The binder covers a mixed surface on a HicB family antitoxin (type II toxin-antitoxin system, Terrabacteria group): strands bearing polar and aliphatic side chains, an acidic loop, and a helix with leucines and glutamates. The binder is an antibody Fv, numbered sequentially along each chain. Every structure and binding outcome described here is computed rather than measured.

Target sequence: MSNYRYTIILHPDQEEGGYTVTVPALPGCITQGDTMDEAIAMAKDAIRLHIESLIAEGQPVPQEDEPPQAITIDVAA

Starting design: VH: EVQLVQSGAEVKKPGSSVKVSCKASGGRISSFLISWVRQAPGQGLEWMGVIVSIIGIINYAQKFQGRVTITADESTSTAYMELSSLRSEDTAVYYCARLRLGRAGLSYFDYWGQGTLVTVSS VL: NFMLTQPHSVSESPGKTVTISCTRSSGSAPLRDAQWYQQRPGSAPTTVIYDNSKRPSGVPDRFSGSIDSSSNSASLTISGLKTEDEADYYCQSIDIIKGQVVFGGGTKLTVL

Computed backbone of the complex, before any changes:
């Protein structure tokens, strides 16, 4: 039994609420949730299914060597 | 209630381009995954691509890569599909449709536009 | 991408039951999701089954869907057939790794 670690990015939908979730290490893995807790749960399920599909097709499962970092900066223009 | 209303039928010459619009009402385009699907006369449904507006991702079907451009304009709640270098085999009804993301990712289409007939003839 | 194979046509009498198959071809990944659309002549498709077996609001319960992993196929079953069920039916699934939507070739249902 392998355990995998991935960074997820939650994109808030300010008009309808909830989140669209992307997984940088798994570019085709996209999902949604109505709350942050649901979005995290949905992302876990989508990641598991994506990994299972990669294994079933005999493809390598991408690894996240170092977690990406998010930094907010100010730029004068 | 969500509705998808498409632009009218077009007649085009080979080698030209066509741009079909899809206006969403009852919701904003930024909240929708708008996909494009075409159907040649007497043929089945053929997926062309999808735009995920909220994150700015576009995924094209491999067959149409390089000829199709899918865009969205949030201010007018309108998605667009442009197909270039038209050939007679591009004669089809072009549908826009909303693709729903489910618990395990992409899932199903729940709302369809009325379709736009594009005829390519010399 | 994988292919989804459907019979070209099926026919059955009113009041009877029909089953339309949808089989995932080639590749080692199993069919995990199936959606079904009904298209009457001159109309856009409408969804009759999603997430394998769920019906949208307004779709009669005589429409049912299932997946059989041992045969790598999905089925749409319509019981109590009515003449209004005469239409083209398409199955659809997702190639999760490539992010590609895949449609079956469609099945013409004739109600005689």
């Amino acid at each position: 039994m392998s355990n995998y670690r991935y960074t997820i990015i939650l994109h808030p939908d300010q008009e309808e609420g909830g989140y669209t979730v992307t997984v940088p290490a798994l570019p085709g893995c996209i999902t949604q949730g109505d709350t942050m807790d649901e979005a995290i749960a949905m992302a876990k399920d989508a990641i598991r299914l994506h990994i299972e599909s990669l294994i079933a097709e005999g493809q390598p499962v991408p690894q996240e060597d170092e977690p990406p970092q998010a930094i907010t900066i100010d730029v004068a223009a | 209630e969500v509705q998808l209303v498409q632009s009218g039928a077009e007649v085009k010459k080979p080698g030209s381009s066509v741009k079909v619009s899809c206006k969403a009402s009852g919701g904003r385009i930024s909240s929708f995954l708008i996909s494009w699907v075409r159907q040649a006369p007497g043929q089945g449904l053929e997926w062309m691509g999808v735009i995920v507006s909220i994150i700015g991702i576009i995924n094209y079907a491999q067959k149409f890569q390089g000829r199709v451009t899918i865009t969205a304009d949030e201010s007018t709640s309108t998605a667009y599909m442009e197909l270039s270098s038209l050939r007679s085999e591009d004669t089809a009804v072009y549908y826009c449709a909303r693709l729903r993301l489910g618990r395990a990712g992409l899932s199903y289409f729940d709302y369809w536009g009325q379709g736009t007939l594009v005829t390519v003839s010399s | 991408n994988f292919m989804l194979t459907q019979p070209h046509s099926v026919s059955e009498s009113p009041g009877k039951t029909v089953t339309i198959s949808c089989t995932r071809s080639s590749g080692s990944a199993p069919l995990r999701d199936a959606q079904w659309y009904q298209q009457r002549p001159g109309s856009a498709p409408t969804t009759v089954i999603y997430d394998n077996s769920k019906r949208p609001s307004g779709v009669p319960d005589r429409f049912s869907g299932s997946i059989d992993s041992s045969s790598n196929s999905a089925s749409l079953t319509i019981s109590g057939l009515k003449t209004e069920d005469e239409a083209d039916y398409y199955c659809q699934s997702i190639d999760i790794i490539k992010g590609q939507v895949v449609f079956g070739g469609g099945t013409k249902l004739t109600v005689l």

Each step modifies the incumbent, the best design so far, and is compared with it.

## Step 1

Heavy-chain L106->Y is predicted to bind better and becomes the incumbent. In CDR-H3, leucine only grazes target I30, whereas tyrosine rests against it. The broader ring probably covers more of this hydrophobic strand residue.

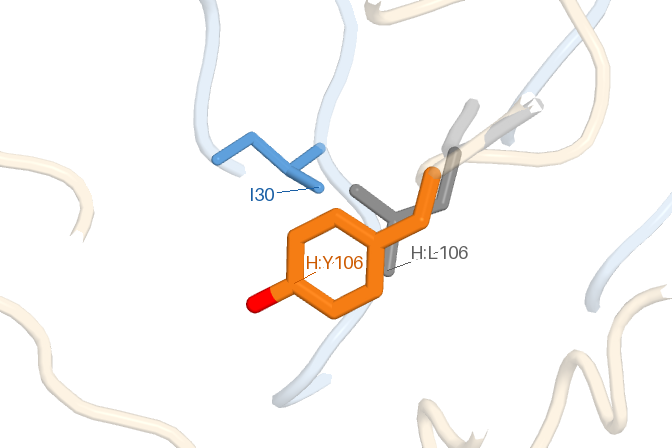
Heavy-chain L106->Y beside target I30, with the old side chain gray, the new one orange and the target blue. In every panel, a dashed line is a polar contact in that particular model; the text goes by what most predictions agree on, which may be fewer bonds.

## Step 2

Heavy-chain I54->M and G102->A lower predicted affinity, and the incumbent stands. Methionine in CDR-H2 keeps target D13 and T20 and adds H11, but alanine in CDR-H3 loses glycine's backbone hydrogen bond to target T31. Heavy-chain Y106 also shifts from target I30 to L49. A disturbed CDR-H3 is a plausible cause, although the edits are not separated.

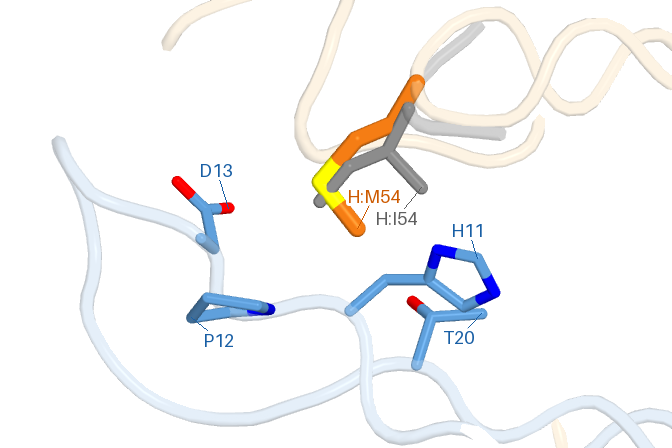
Heavy-chain I54->M with target H11, P12, D13 and T20.

## Step 3

With heavy-chain G105->I, the modelled interaction gets weaker, and the edit is dropped. This CDR-H3 glycine skims target I30, while isoleucine reaches target L49. Heavy-chain Y106 loses target I30, and light-chain R24 and A29 lose target E57, suggesting that the added bulk shifts the whole Fv.

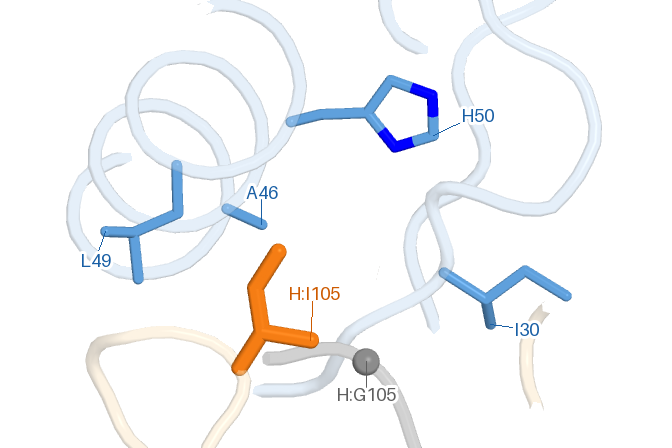
Heavy-chain G105->I with target I30, A46, L49 and H50.

## Step 4

The variant with heavy-chain I55->S and Y106->I is predicted to bind far worse and is discarded. In the incumbent, the CDR-H2 isoleucine lies against target H11 and T22, and the tyrosine against target I30. The variant cannot be placed reliably, so its contacts are unknown. Shrinking both side chains may remove too much packing surface.

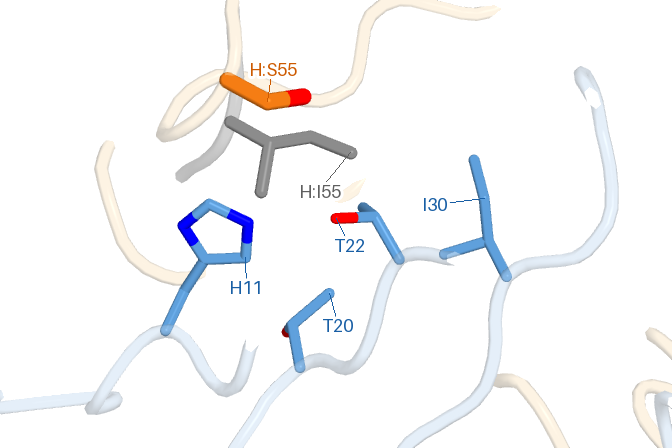
Heavy-chain I55->S with target H11, T20, T22 and I30.

## Step 5

Heavy-chain G102->S gives lower predicted affinity and is not kept. As with alanine, the backbone hydrogen bond to target T31 disappears and heavy-chain Y106 moves from target I30 to L49. Serine offers only a glancing contact with target M42. Even a small side chain seems to disturb this loop's fit against the strand.

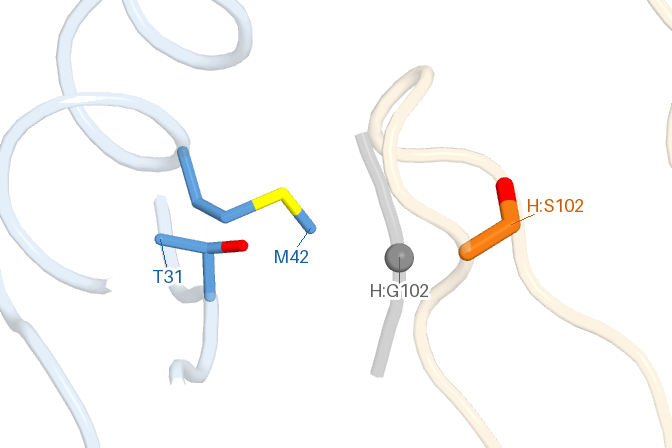
Heavy-chain G102->S with target T31 and M42.

## Step 6

Heavy-chain I54->R and light-chain S28->K strengthen the modelled interaction, and both enter the incumbent. Where isoleucine simply rests on target D13 and T20, arginine forms a salt bridge with D13 and hydrogen bonds to target T20 and the backbone of H11 and P12. Its charged, donor-rich tip appears well suited to this polar patch.

In CDR-L1, lysine gives up serine's hydrogen bond to the target A56 backbone, while its own backbone and that of light-chain A29 bond to target E57. Either edit may contribute.

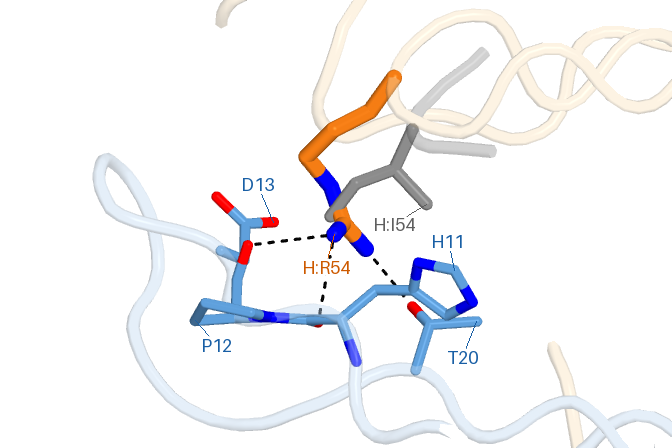
Heavy-chain I54->R with target H11, P12, D13 and T20.

## Step 7

Predicted affinity is higher with heavy-chain R28->H and V52->L, and both are carried forward. Histidine in CDR-H1 lies against target E15, as arginine does. The CDR-H2 edit trades a marginal contact with target I30 for one with T20, which heavy-chain I55 now also meets. These small changes do not clearly explain the gain.

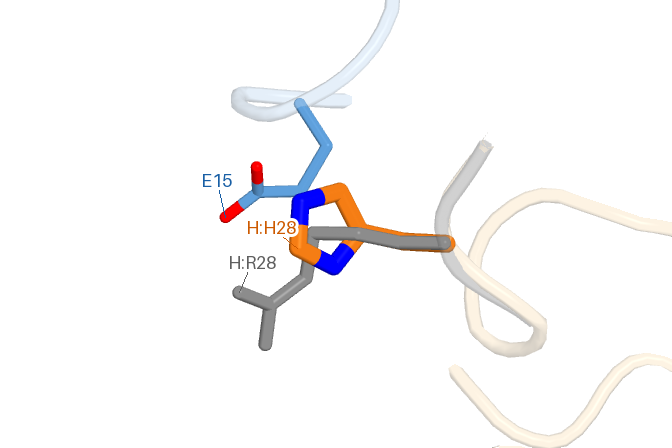
Heavy-chain R28->H beside target E15.

## Step 8

Heavy-chain R54->Y and light-chain R32->H leave predicted affinity about the same, so the incumbent stays. Tyrosine loses the salt bridge to target D13 but spreads over target H11, P12, D13 and T20, hydrogen bonding to H11 and T20. The CDR-L1 histidine keeps target L49 without arginine's salt bridge to target E52. Broader packing may offset the lost charge pairs.

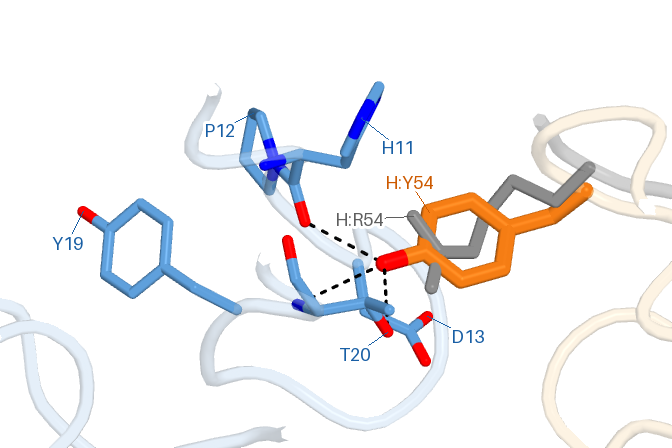
Heavy-chain R54->Y with target H11, P12, D13, Y19 and T20.

## Step 9

With light-chain K28->S and I97->V, the modelled interaction is essentially unchanged, and neither edit is kept. Serine loses the backbone hydrogen bond to target E57, as does light-chain A29, which suggests that these bonds are dispensable. In CDR-L3, valine still covers target S53, L54 and E57.

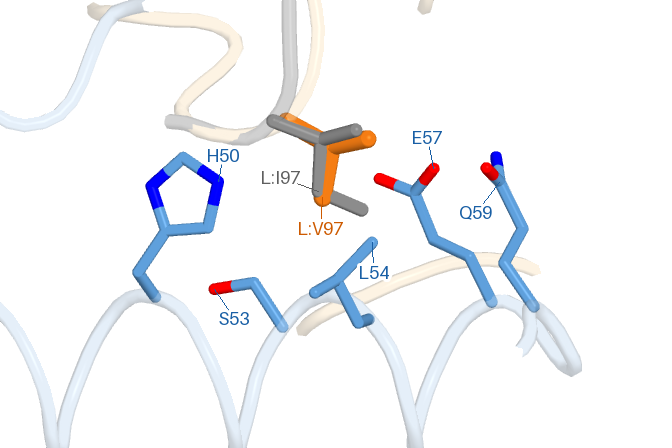
Light-chain I97->V with target H50, S53, L54, E57 and Q59.

## Step 10

Heavy-chain G27->R and L101->Q weaken the modelled interaction and are dropped. Arginine turns a faint CDR-H1 contact with target E16 into a salt bridge. In CDR-H3, leucine spans target I30, T31 and Q32; glutamine leaves I30, reaches target M42 and bonds to the Q32 backbone. Heavy-chain G102 loses its bond to target T31. The new polar contacts apparently fail to compensate for a poorer fit along the strand.

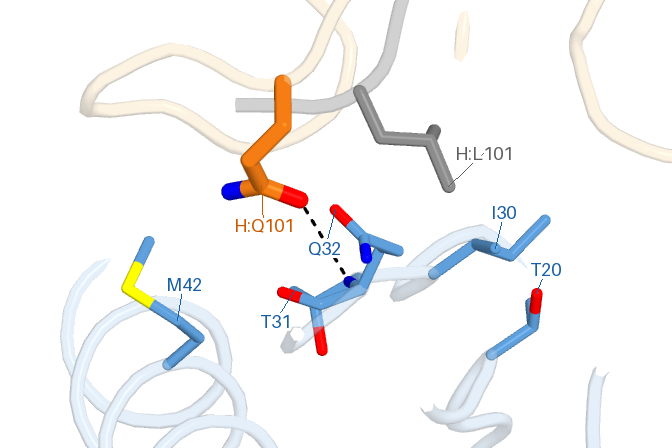
Heavy-chain L101->Q with target T20, I30, T31, Q32 and M42.

## Step 11

Combining heavy-chain S31->D with light-chain I96->G lowers predicted affinity, leaving the incumbent in place. The CDR-H1 serine hydrogen bonds to target D13, whereas aspartate brings negative charge near target D13 and E15. Heavy-chain R54 also loses its salt bridge. In CDR-L3, glycine surrenders most of the contact with target H50. Repulsion and lost packing could both matter.

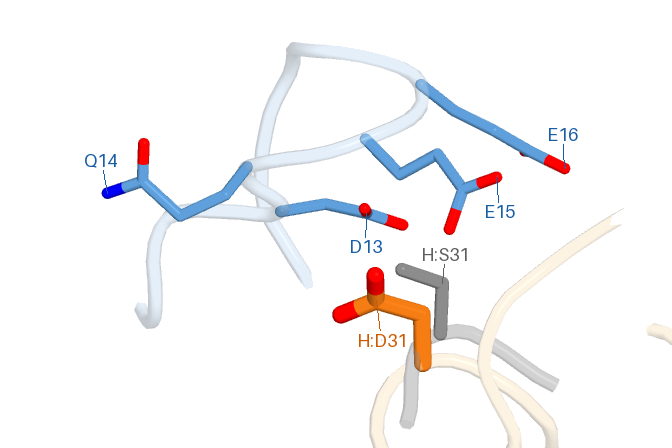
Heavy-chain S31->D with target D13, Q14, E15 and E16.

## Step 12

The design with heavy-chain H28->R and S53->A is predicted to bind about equally well and is not adopted. Arginine adds a salt bridge and a backbone hydrogen bond to target E15, perhaps worth little on a solvated loop. Neither serine nor alanine at the CDR-H2 position engages the target consistently.

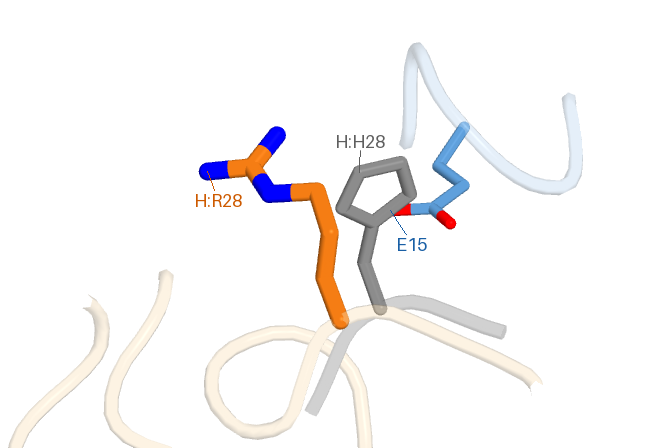
Heavy-chain H28->R beside target E15.

## Step 13

Heavy-chain S31->L and light-chain I97->N make predicted affinity much lower and are rejected. Leucine meets target E15 but cannot supply serine's hydrogen bond to target D13, and heavy-chain R54 loses contacts with target H11 and D13. Asparagine retains target S53 and L54 but loses E57. Crowding at the acidic loop and a polar amide against target L54 are both plausible costs.

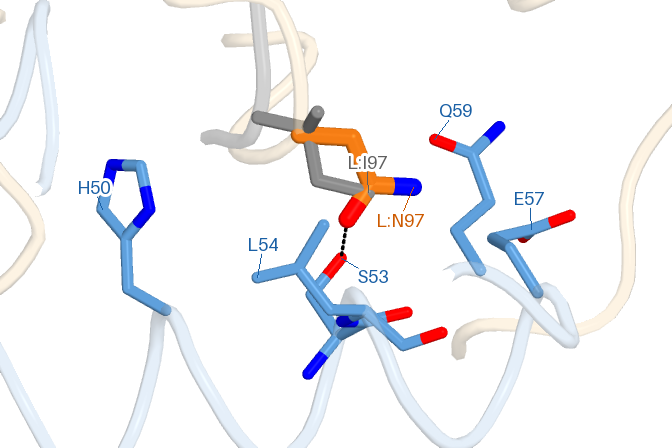
Light-chain I97->N with target H50, S53, L54, E57 and Q59.

## Step 14

After heavy-chain I55->Y and light-chain G27->H, the modelled interaction gets far weaker, and the incumbent remains. Tyrosine keeps target H11 and bonds to the P12 backbone but leaves T20. Heavy-chain R54 loses its bonds to the target backbone, suggesting that the ring displaces it. The CDR-L1 histidine makes no lasting contact, where glycine brushes target E57.

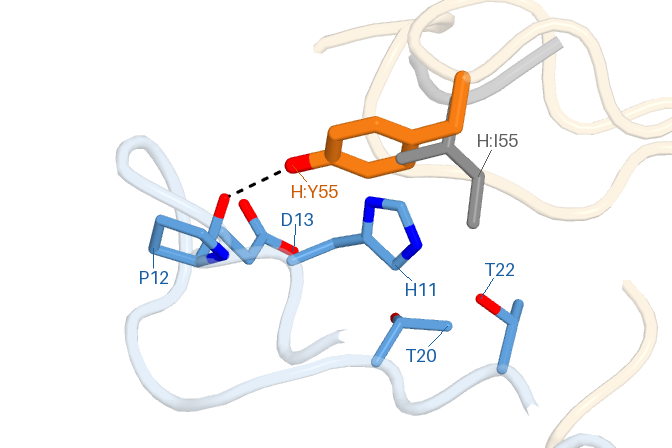
Heavy-chain I55->Y with target H11, P12, D13, T20 and T22.

## Step 15

Heavy-chain I55->V and light-chain I96->L yield similar predicted affinity and are not retained. Valine preserves the contacts with target H11 and T20, while leucine keeps target H50 and adds L49. Light-chain R32 loses its salt bridge to target E52 as heavy-chain R103 gains one to target D45. These conservative aliphatic edits appear tolerated.

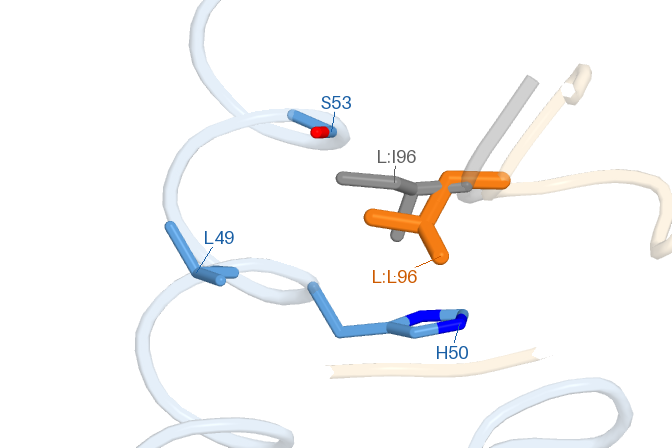
Light-chain I96->L with target L49, H50 and S53.

## The resulting design

The best design is the incumbent from step 7, carrying heavy-chain R28->H, V52->L, I54->R and L106->Y with light-chain S28->K. It is predicted to bind far better than the start, with moderate confidence in the modelled interface.

Final sequence: VH: EVQLVQSGAEVKKPGSSVKVSCKASGGHISSFLISWVRQAPGQGLEWMGVILSRIGIINYAQKFQGRVTITADESTSTAYMELSSLRSEDTAVYYCARLRLGRAGYSYFDYWGQGTLVTVSS VL: NFMLTQPHSVSESPGKTVTISCTRSSGKAPLRDAQWYQQRPGSAPTTVIYDNSKRPSGVPDRFSGSIDSSSNSASLTISGLKTEDEADYYCQSIDIIKGQVVFGGGTKLTVL

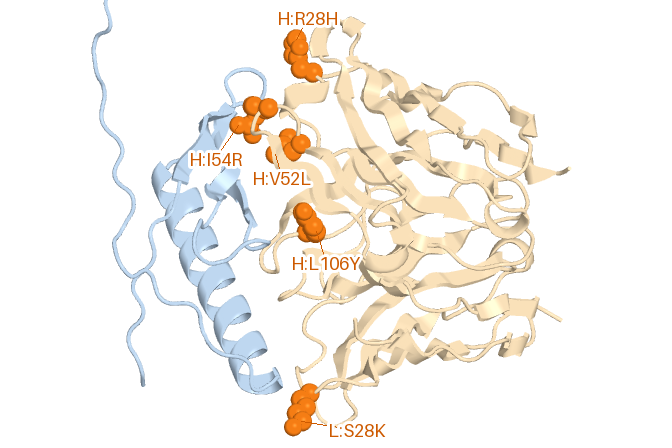
The final complex, with the target pale blue, the binder pale orange and side chains that differ from the start as orange spheres.

Along target I30 to Q32, the predictions favor hydrophobic heavy-chain L101 and aromatic Y106, with glycines at heavy-chain 102 and 105. Around target H11, D13 and T20, they favor a small hydrogen-bonding residue at heavy-chain 31, arginine or possibly tyrosine at heavy-chain 54, and isoleucine or valine at heavy-chain 55. The target helix appears best served by aliphatic side chains at light-chain 96 and 97.

The predictions disfavor side chains on those CDR-H3 glycines. Paired edits argue, less directly, against acid or bulk at heavy-chain 31, serine or tyrosine at heavy-chain 55, and loss of aliphatic character at heavy-chain 101 or light-chain 96 and 97. Extra salt bridges to target E15 or E16 bring no evident predicted benefit.